User: The target is the bacterial outer-membrane lipoprotein carrier protein.

Target sequence: MKRFLILLPLLFLTGLTQAAEAPRSGIDSLRRFFSEVNSYSARFTQVVLDERLSPIQESSGTLWIERPNKFRWDYEKPYKQRIVADGERLWVYDVGLQQVSVRPLSGGLNDTPAMLLAGRGRLEDNFTIKPLSMQNDSEWVQLSPRRKDSGYEDIRIGFAQGKLRVLEMVDGFGQVTRVTFQSSRENPRIEPNRFSFTPPEGVDVVGE

Starting binder: MSEKERELFRQIKENLQNIMFEPDYDPKPIKKPPGLDPEEDPELYEKYEKYKEFFKKKREKRKKRRDRDRDRDRDR

Backbone model:
Amino acid sequence: MKRFLILLPLLFLTGLTQAAEAPRSGIDSLRRFFSEVNSYSARFTQVVLDERLSPIQESSGTLWIERPNKFRWDYEKPYKQRIVADGERLWVYDVGLQQVSVRPLSGGLNDTPAMLLAGRGRLEDNFTIKPLSMQNDSEWVQLSPRRKDSGYEDIRIGFAQGKLRVLEMVDGFGQVTRVTFQSSRENPRIEPNRFSFTPPEGVDVVGE
Amino acid sequence: MSEKERELFRQIKENLQNIMFEPDYDPKPIKKPPGLDPEEDPELYEKYEKYKEFFKKKREKRKKRRDRDRDRDRDR
């Protein structure tokens, strides 16, 4: 008798909790990240995925972001590459080839996935945004660029407990470039020279 | 994974990675890996042809955009 009555209140509370916790979509996590995170650092792992083939190659490294329009991606494995946006120019240093390319940095949020992470602007002006169902304990959102000439079809972003966990660049043929973030920090102090790049001596510089 | 499969994915990965960072990147043409044969490797050959055409179309769109921008600047 007593045990049966206790269970009834617990079931009622559980049902109310489930109804009251209707989860916000990945859209809310995206908006929080975009509005509240002005600097960011993380380790990353990158793979290219094919549904019919195993992952081809894994890359890893460290990234830093500072809004607006500053980022640094240091690829460490399997090959060293430095990709630095200083707010005005994009520098790409391929260490193995001893070559630096430089070009003006475009400020459009939908220009590249890297610019989405580091840019500033109105998300809905740049993307059609669609929440996706929860997968692998992540809140997912899909961003489709409003420009027709983008190099990618969609960006998908997964947030775990509101924190950026995964970014996927989707092409139109089922290939997915997935970047997973580890050891992340939101709003760390980042030395300003992190986003400065000076070509090493003796390196060819090709650019605009 | 075979050598020709590795080579095809290397080319695709290079183009996709550069698209992640470089606005208006001109993707490199996809070259058929040595030894790739449509009769022996029909699925891999199909993937090669799809990505070859995909990046070709991206280069053509990029070229048309540059031509429009050049014409607009000249008319100023």

Reply: All structures and binding changes discussed here are computed predictions, not laboratory measurements.

User: The first trial is Met20→Gly + Lys47→Ile in the binder. What happens?

Reply: Met20 rests against target Trp73, Pro113 and Met169, and its backbone hydrogen-bonds to Thr112 and Ala114. Binder Lys47 forms a salt bridge with target Asp50. The pair is predicted to impair binding, so the starting design remains the incumbent. The variant has no reliable placement on the target. Glycine probably empties a hydrophobic site and loosens the first helix, though either mutation could contribute.

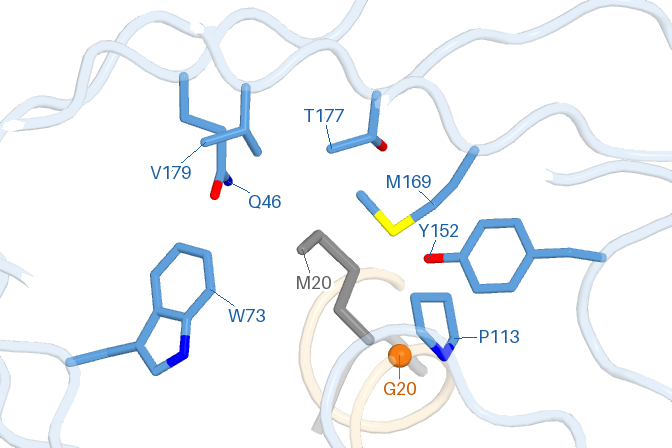
Met20→Gly, with the old side chain in gray, the new residue in orange and target residues, including Trp73, Pro113 and Met169, in blue. Each close-up shows one of several predicted models, with close polar atoms joined by dashes; the text counts only contacts that most of the models share.

User: What about Phe21→Glu + Lys58→Leu?

Reply: Phe21 sits among target Phe71, Trp73, Tyr75, Ile83 and Ala114. Lys58, on the binder's second helix, touches target Gly151 and hydrogen-bonds to the Ser150 backbone. Predicted binding is reduced, and neither mutation is kept. Again no dependable bound structure emerges. A likely cause is the cost of burying a charged glutamate in a largely aromatic pocket.

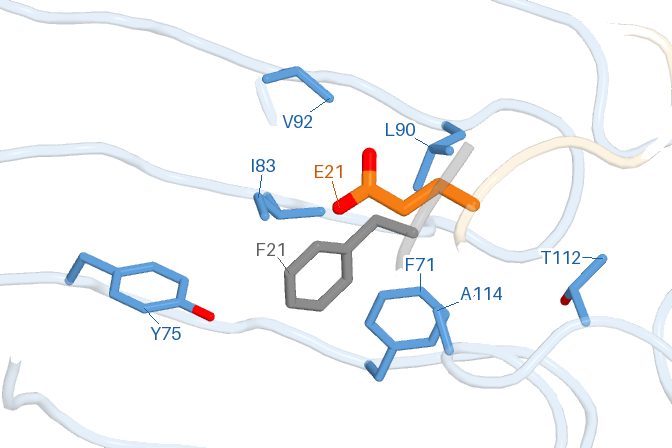
Phe21→Glu, shown with target Phe71, Tyr75, Ile83 and Ala114.

User: How does Lys13→Asn + Lys61→Arg fare?

Reply: Lys13, on the first helix, lies against target Gln57, while Lys61 only grazes target Lys148. Computed binding goes up sharply, making this the incumbent. Asn13 hydrogen-bonds to target Gln57 and Gln175, and Arg61 settles against target Lys148. A short, neutral amide plausibly suits those glutamines better than lysine does, but the trial cannot divide the credit.

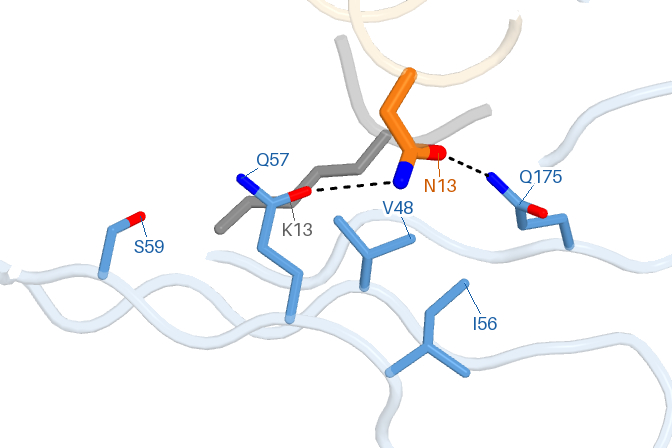
Lys13→Asn beside target Ile56, Gln57 and Gln175.

User: And Glu22→Asp + Lys58→Glu?

Reply: Glu22, in the binder's loop, touches target Leu90 and forms a salt bridge with Arg103. Binder Lys58 now lies along target Asp149 and Gly151. The calculation strongly disfavors the pair, and it is dropped. Asp22 keeps the salt bridge, but Glu58 hardly reaches the target, and binder Asp24 loses its salt bridge to target Arg147. Repulsion between Glu58 and target Asp149 is a reasonable suspect.

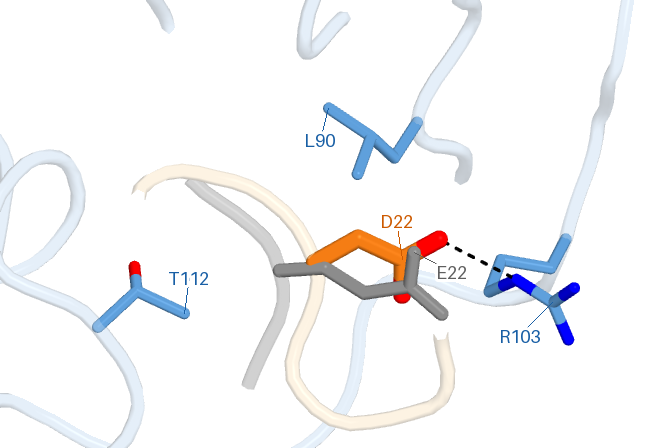
Glu22→Asp with target Leu90, Arg103 and Thr112.

User: What does Gln17→Ile + Lys64→Arg do?

Reply: Gln17, on the first helix, hydrogen-bonds to target Gln46 and Tyr75; binder Lys64 has no consistent partner. The mutations are predicted to be very damaging, so the incumbent stands. The binder shifts, with Ile17 against target Tyr75, Gln81 and Ile83, and Arg64 against target Phe173. Binder Phe9, Leu16 and Ile19 lose packing contacts. Isoleucine's side chain cannot hydrogen-bond, which may remove something that holds the helix in position.

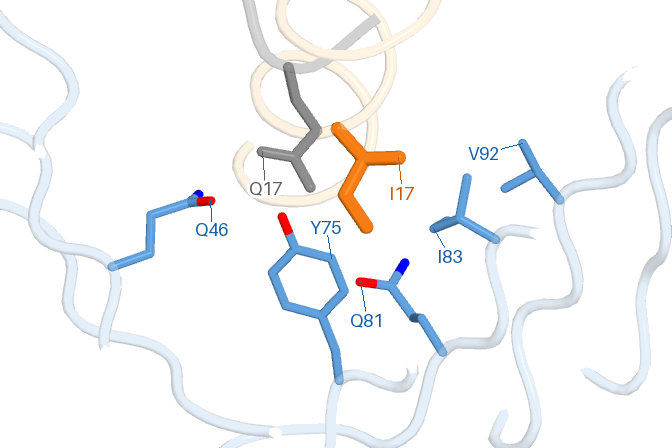
Gln17→Ile among target Gln46, Tyr75, Gln81 and Ile83.

User: Next is Lys58→Leu + Arg62→Tyr.

Reply: Lys58 contacts target Asp149 and Gly151, and binder Arg62 just brushes that aspartate. Predicted binding is improved, and both mutations enter the incumbent. Leu58 covers the same target residues as the lysine, while Tyr62 finds no lasting contact. Leucine may supply that packing without a charge to desolvate, although its effect is not isolated. Its presence here also points to Phe21→Glu as the likelier problem in the second trial.

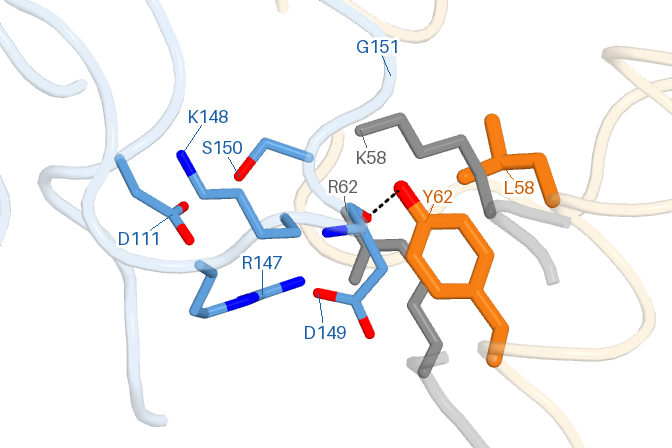
Lys58→Leu + Arg62→Tyr near the target loop from Arg147 to Gly151.

User: What comes of Asp24→Glu + Phe54→Tyr?

Reply: Asp24, in the binder's loop, pairs with target Arg147. Phe54, on the second helix, leans on target Gly151 and Phe173. Computed binding goes down steeply, and the pair is discarded. The binder moves: Glu24 scarcely meets Arg147, and Tyr54 lies against target Asp171, Phe173 and Gln175. Both substitutions are conservative, but an extra methylene or hydroxyl may be enough to upset a close fit.

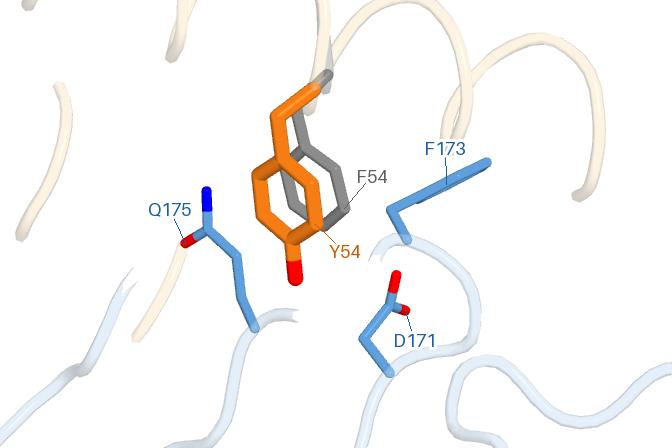
Phe54→Tyr with target Asp171, Phe173 and Gln175, the old binder overlaid on the new pose.

User: How about Leu16→Val + Gln17→Ala?

Reply: Leu16 touches target Met169 and Asp171. Binder Gln17 now hydrogen-bonds to target Gln46 and Gln81 and rests on Tyr75. This trial is predicted to impair binding severely and is not carried forward. Both smaller residues make only glancing contact, and the binder slides, losing its packing against target Ile56. The shorter side chains probably cannot reach far enough to seat the helix.

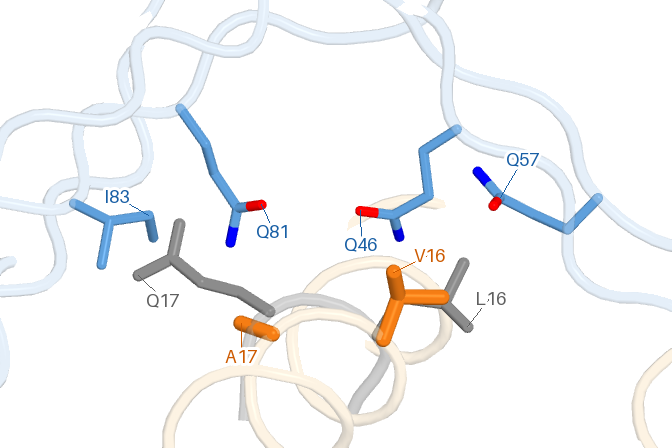
Leu16→Val + Gln17→Ala with target Gln46, Gln57, Gln81 and Ile83, the old binder superimposed on the new pose.

User: What is the prediction for Pro23→Phe + Lys50→Ile?

Reply: Pro23, in the loop, touches target Thr112, and its backbone hydrogen-bonds to Arg103. Binder Lys50 lies against target Phe173. Predicted binding is greatly reduced, leaving the incumbent in place. With no trustworthy bound arrangement, there are no new contacts to explain why. Losing proline's rigidity or adding a bulky ring might disturb the loop, but Ile50 could also be responsible.

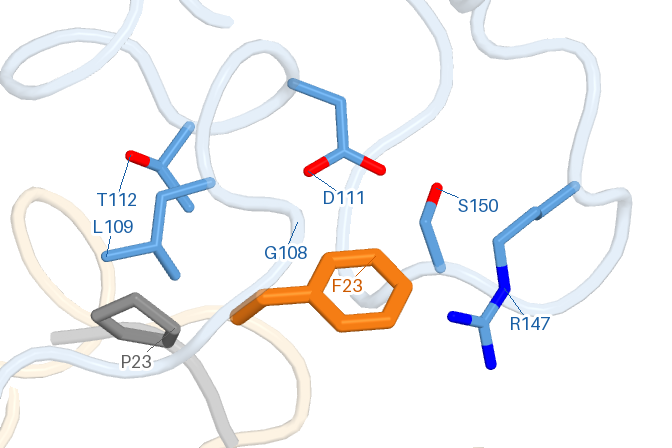
Pro23→Phe alongside target Leu109, Asp111 and Thr112.

User: And Ile19→Val + Phe21→Asp?

Reply: Ile19 contacts target Gly151, and Phe21 fills the aromatic pocket around target Trp73. The pair is heavily disfavored by the calculation and set aside. The binder docks differently, with Asp21 forming a salt bridge to target Arg165 and Val19 skimming target Thr45 and Glu58. As with glutamate earlier, the pocket seems to reject an acid at position 21, though neither trial changes that position alone.

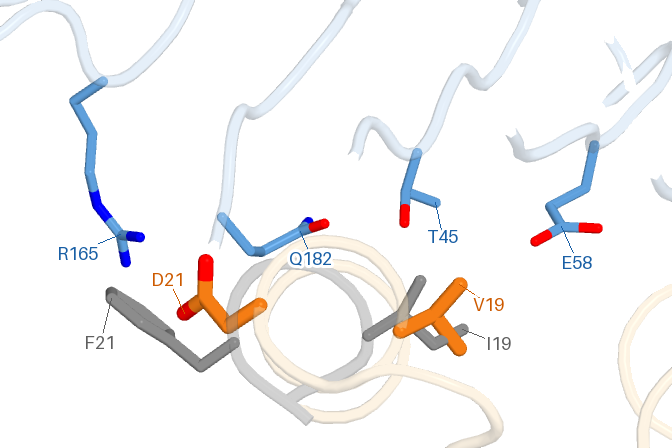
Ile19→Val + Phe21→Asp with target Thr45, Glu58 and Arg165, the old binder laid over the new pose.

User: What happens with Leu16→Met + Tyr62→Arg?

Reply: Leu16 sits against target Met169 and Asp171, while binder Tyr62 has no stable contact. The combination is predicted to be advantageous and becomes the incumbent. Met16 stays on target Met169. The restored Arg62 lies against target Asp149 and hydrogen-bonds to the backbone there and at Ser150, despite the nearby positive charge of target Arg147. Those bonds may explain the gain, as may methionine's flexibility. Leu58 is retained.

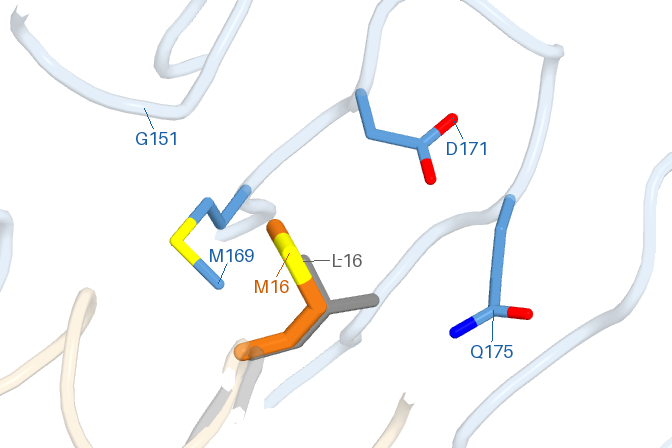
Leu16→Met next to target Gly151, Met169 and Asp171.

User: How does Pro23→Tyr + Tyr25→Pro compare?

Reply: Pro23 now touches target Leu109 and Thr112, and binder Tyr25 has no regular partner. Predicted binding is essentially unchanged, so the incumbent stays. Tyr23 reaches target Ile83, Leu90 and Val92, and Pro25 meets target Arg103, while binder Glu22 loses its packing against Leu90 and Arg103. Gains and losses may cancel. An aromatic ring can evidently fit at position 23 in this setting, so bulk alone is a doubtful explanation for the Phe23 result.

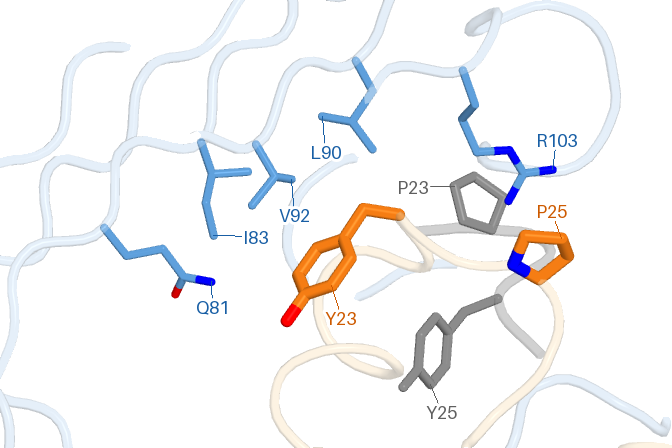
Pro23→Tyr + Tyr25→Pro with target Ile83, Leu90, Val92 and Arg103, the old binder overlaid on the new pose.

User: What about Met20→Phe + Glu22→Val?

Reply: Met20 nestles against target Trp73, Pro113 and Met169, and Glu22 has its salt bridge to target Arg103. The mutations are predicted to be tolerated, with no clear gain, and are not adopted. Phe20 keeps methionine's contacts, including the backbone hydrogen bond to target Ala114, and extends to Leu167 and Val179. Val22 touches target Leu90 and Arg103 without a charge pair. Extra packing may offset the lost salt bridge, or neither may matter much.

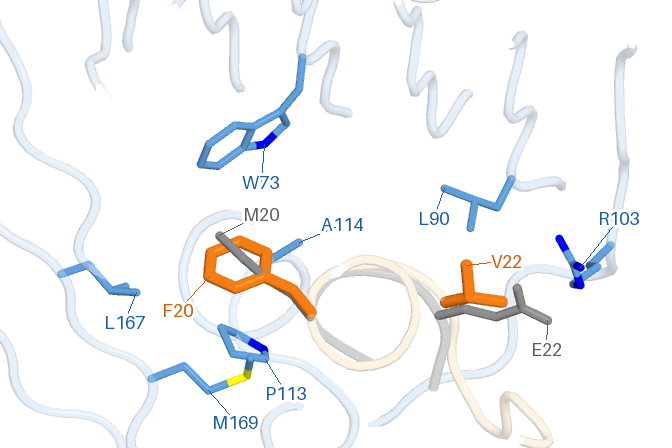
Met20→Phe + Glu22→Val amid target Trp73, Leu90, Arg103, Leu167 and Met169.

User: And Phe9→Asn + Lys13's replacement changed again, Asn13→His?

Reply: Phe9 rests on target Ile56, and Asn13 hydrogen-bonds to target Gln57. With Phe9→Asn + Asn13→His, computed binding stays about level, and the incumbent is retained. Asn9 still touches Ile56, and His13 lies against Gln57 without the hydrogen bond. This suggests that neither the ring at position 9 nor that particular bond is essential.

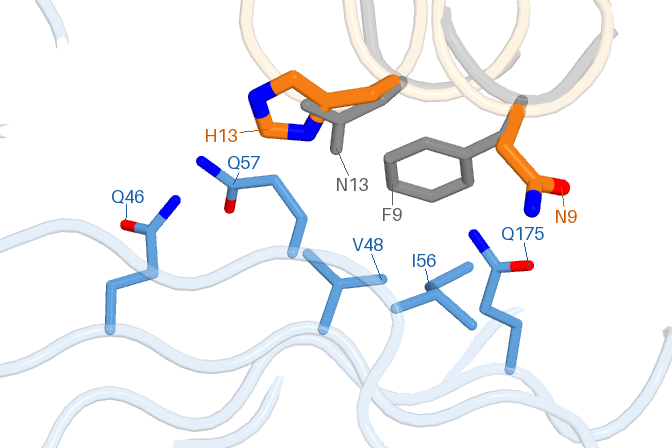
Phe9→Asn + Asn13→His near target Val48, Ile56 and Gln57.

User: What does Lys47→Gly + Phe54→Pro do?

Reply: Lys47 now forms a salt bridge with target Glu51, and Phe54 spans target Gly151 and Phe173. The pair is predicted to impair binding greatly and is rejected. Gly47 has no persistent contact, Pro54 keeps only Phe173, and binder Lys50 comes away from that ring. Glycine and proline both tend to destabilize helices, so a weakened second helix probably compounds the lost contacts.

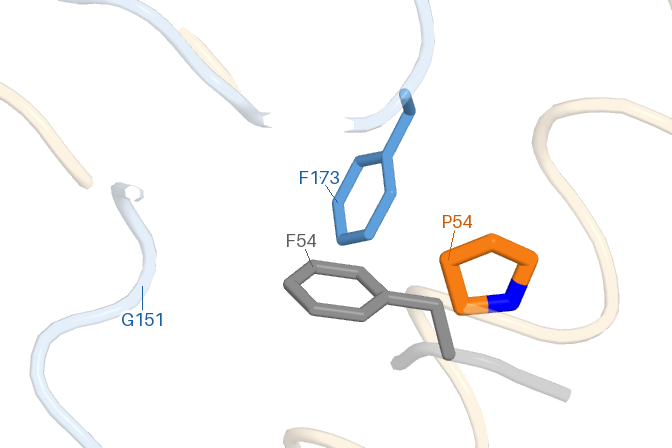
Phe54→Pro with target Gly151 and Phe173.

User: Which design is best overall?

Reply: The calculation favors the incumbent from the eleventh trial, whose predicted binding is far better than the start's and whose interface is confidently modelled. It carries Lys13→Asn + Leu16→Met + Lys58→Leu + Lys61→Arg, with position 62 back at its original arginine.

Final binder: MSEKERELFRQINENMQNIMFEPDYDPKPIKKPPGLDPEEDPELYEKYEKYKEFFKKLRERRKKRRDRDRDRDRDR

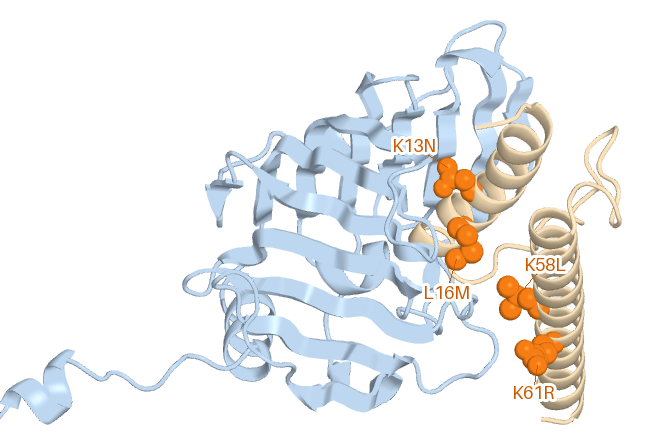
The final complex, with the target pale blue, the binder pale orange and side chains that differ from the start as orange spheres.

User: What does this target want from a binder?

Reply: The predictions favor hydrophobic anchors at the end of the binder's first helix: Phe21 in the pocket of target Phe71, Trp73, Tyr75 and Ile83, and methionine or phenylalanine at position 20. Nearby, they favor a long nonpolar residue at 16 against target Met169, a hydrogen-bonding glutamine at 17, and asparagine or histidine at 13 beside target Gln57.

On the second helix, they favor Phe54 against target Gly151 and Phe173, with Leu58 and Arg62 along the target loop around Asp149. Binder positions 9, 22, 23 and 25 appear more permissive, depending on the accompanying mutation.

Because every trial changes two residues, these individual preferences are inferences. The calculation disfavors variants with an acid at 21 or 58, shortened side chains at 16 and 17, isoleucine at 17, glycine or proline at the helical contacts 20, 47 and 54, or even the mild-looking Asp24→Glu + Phe54→Tyr.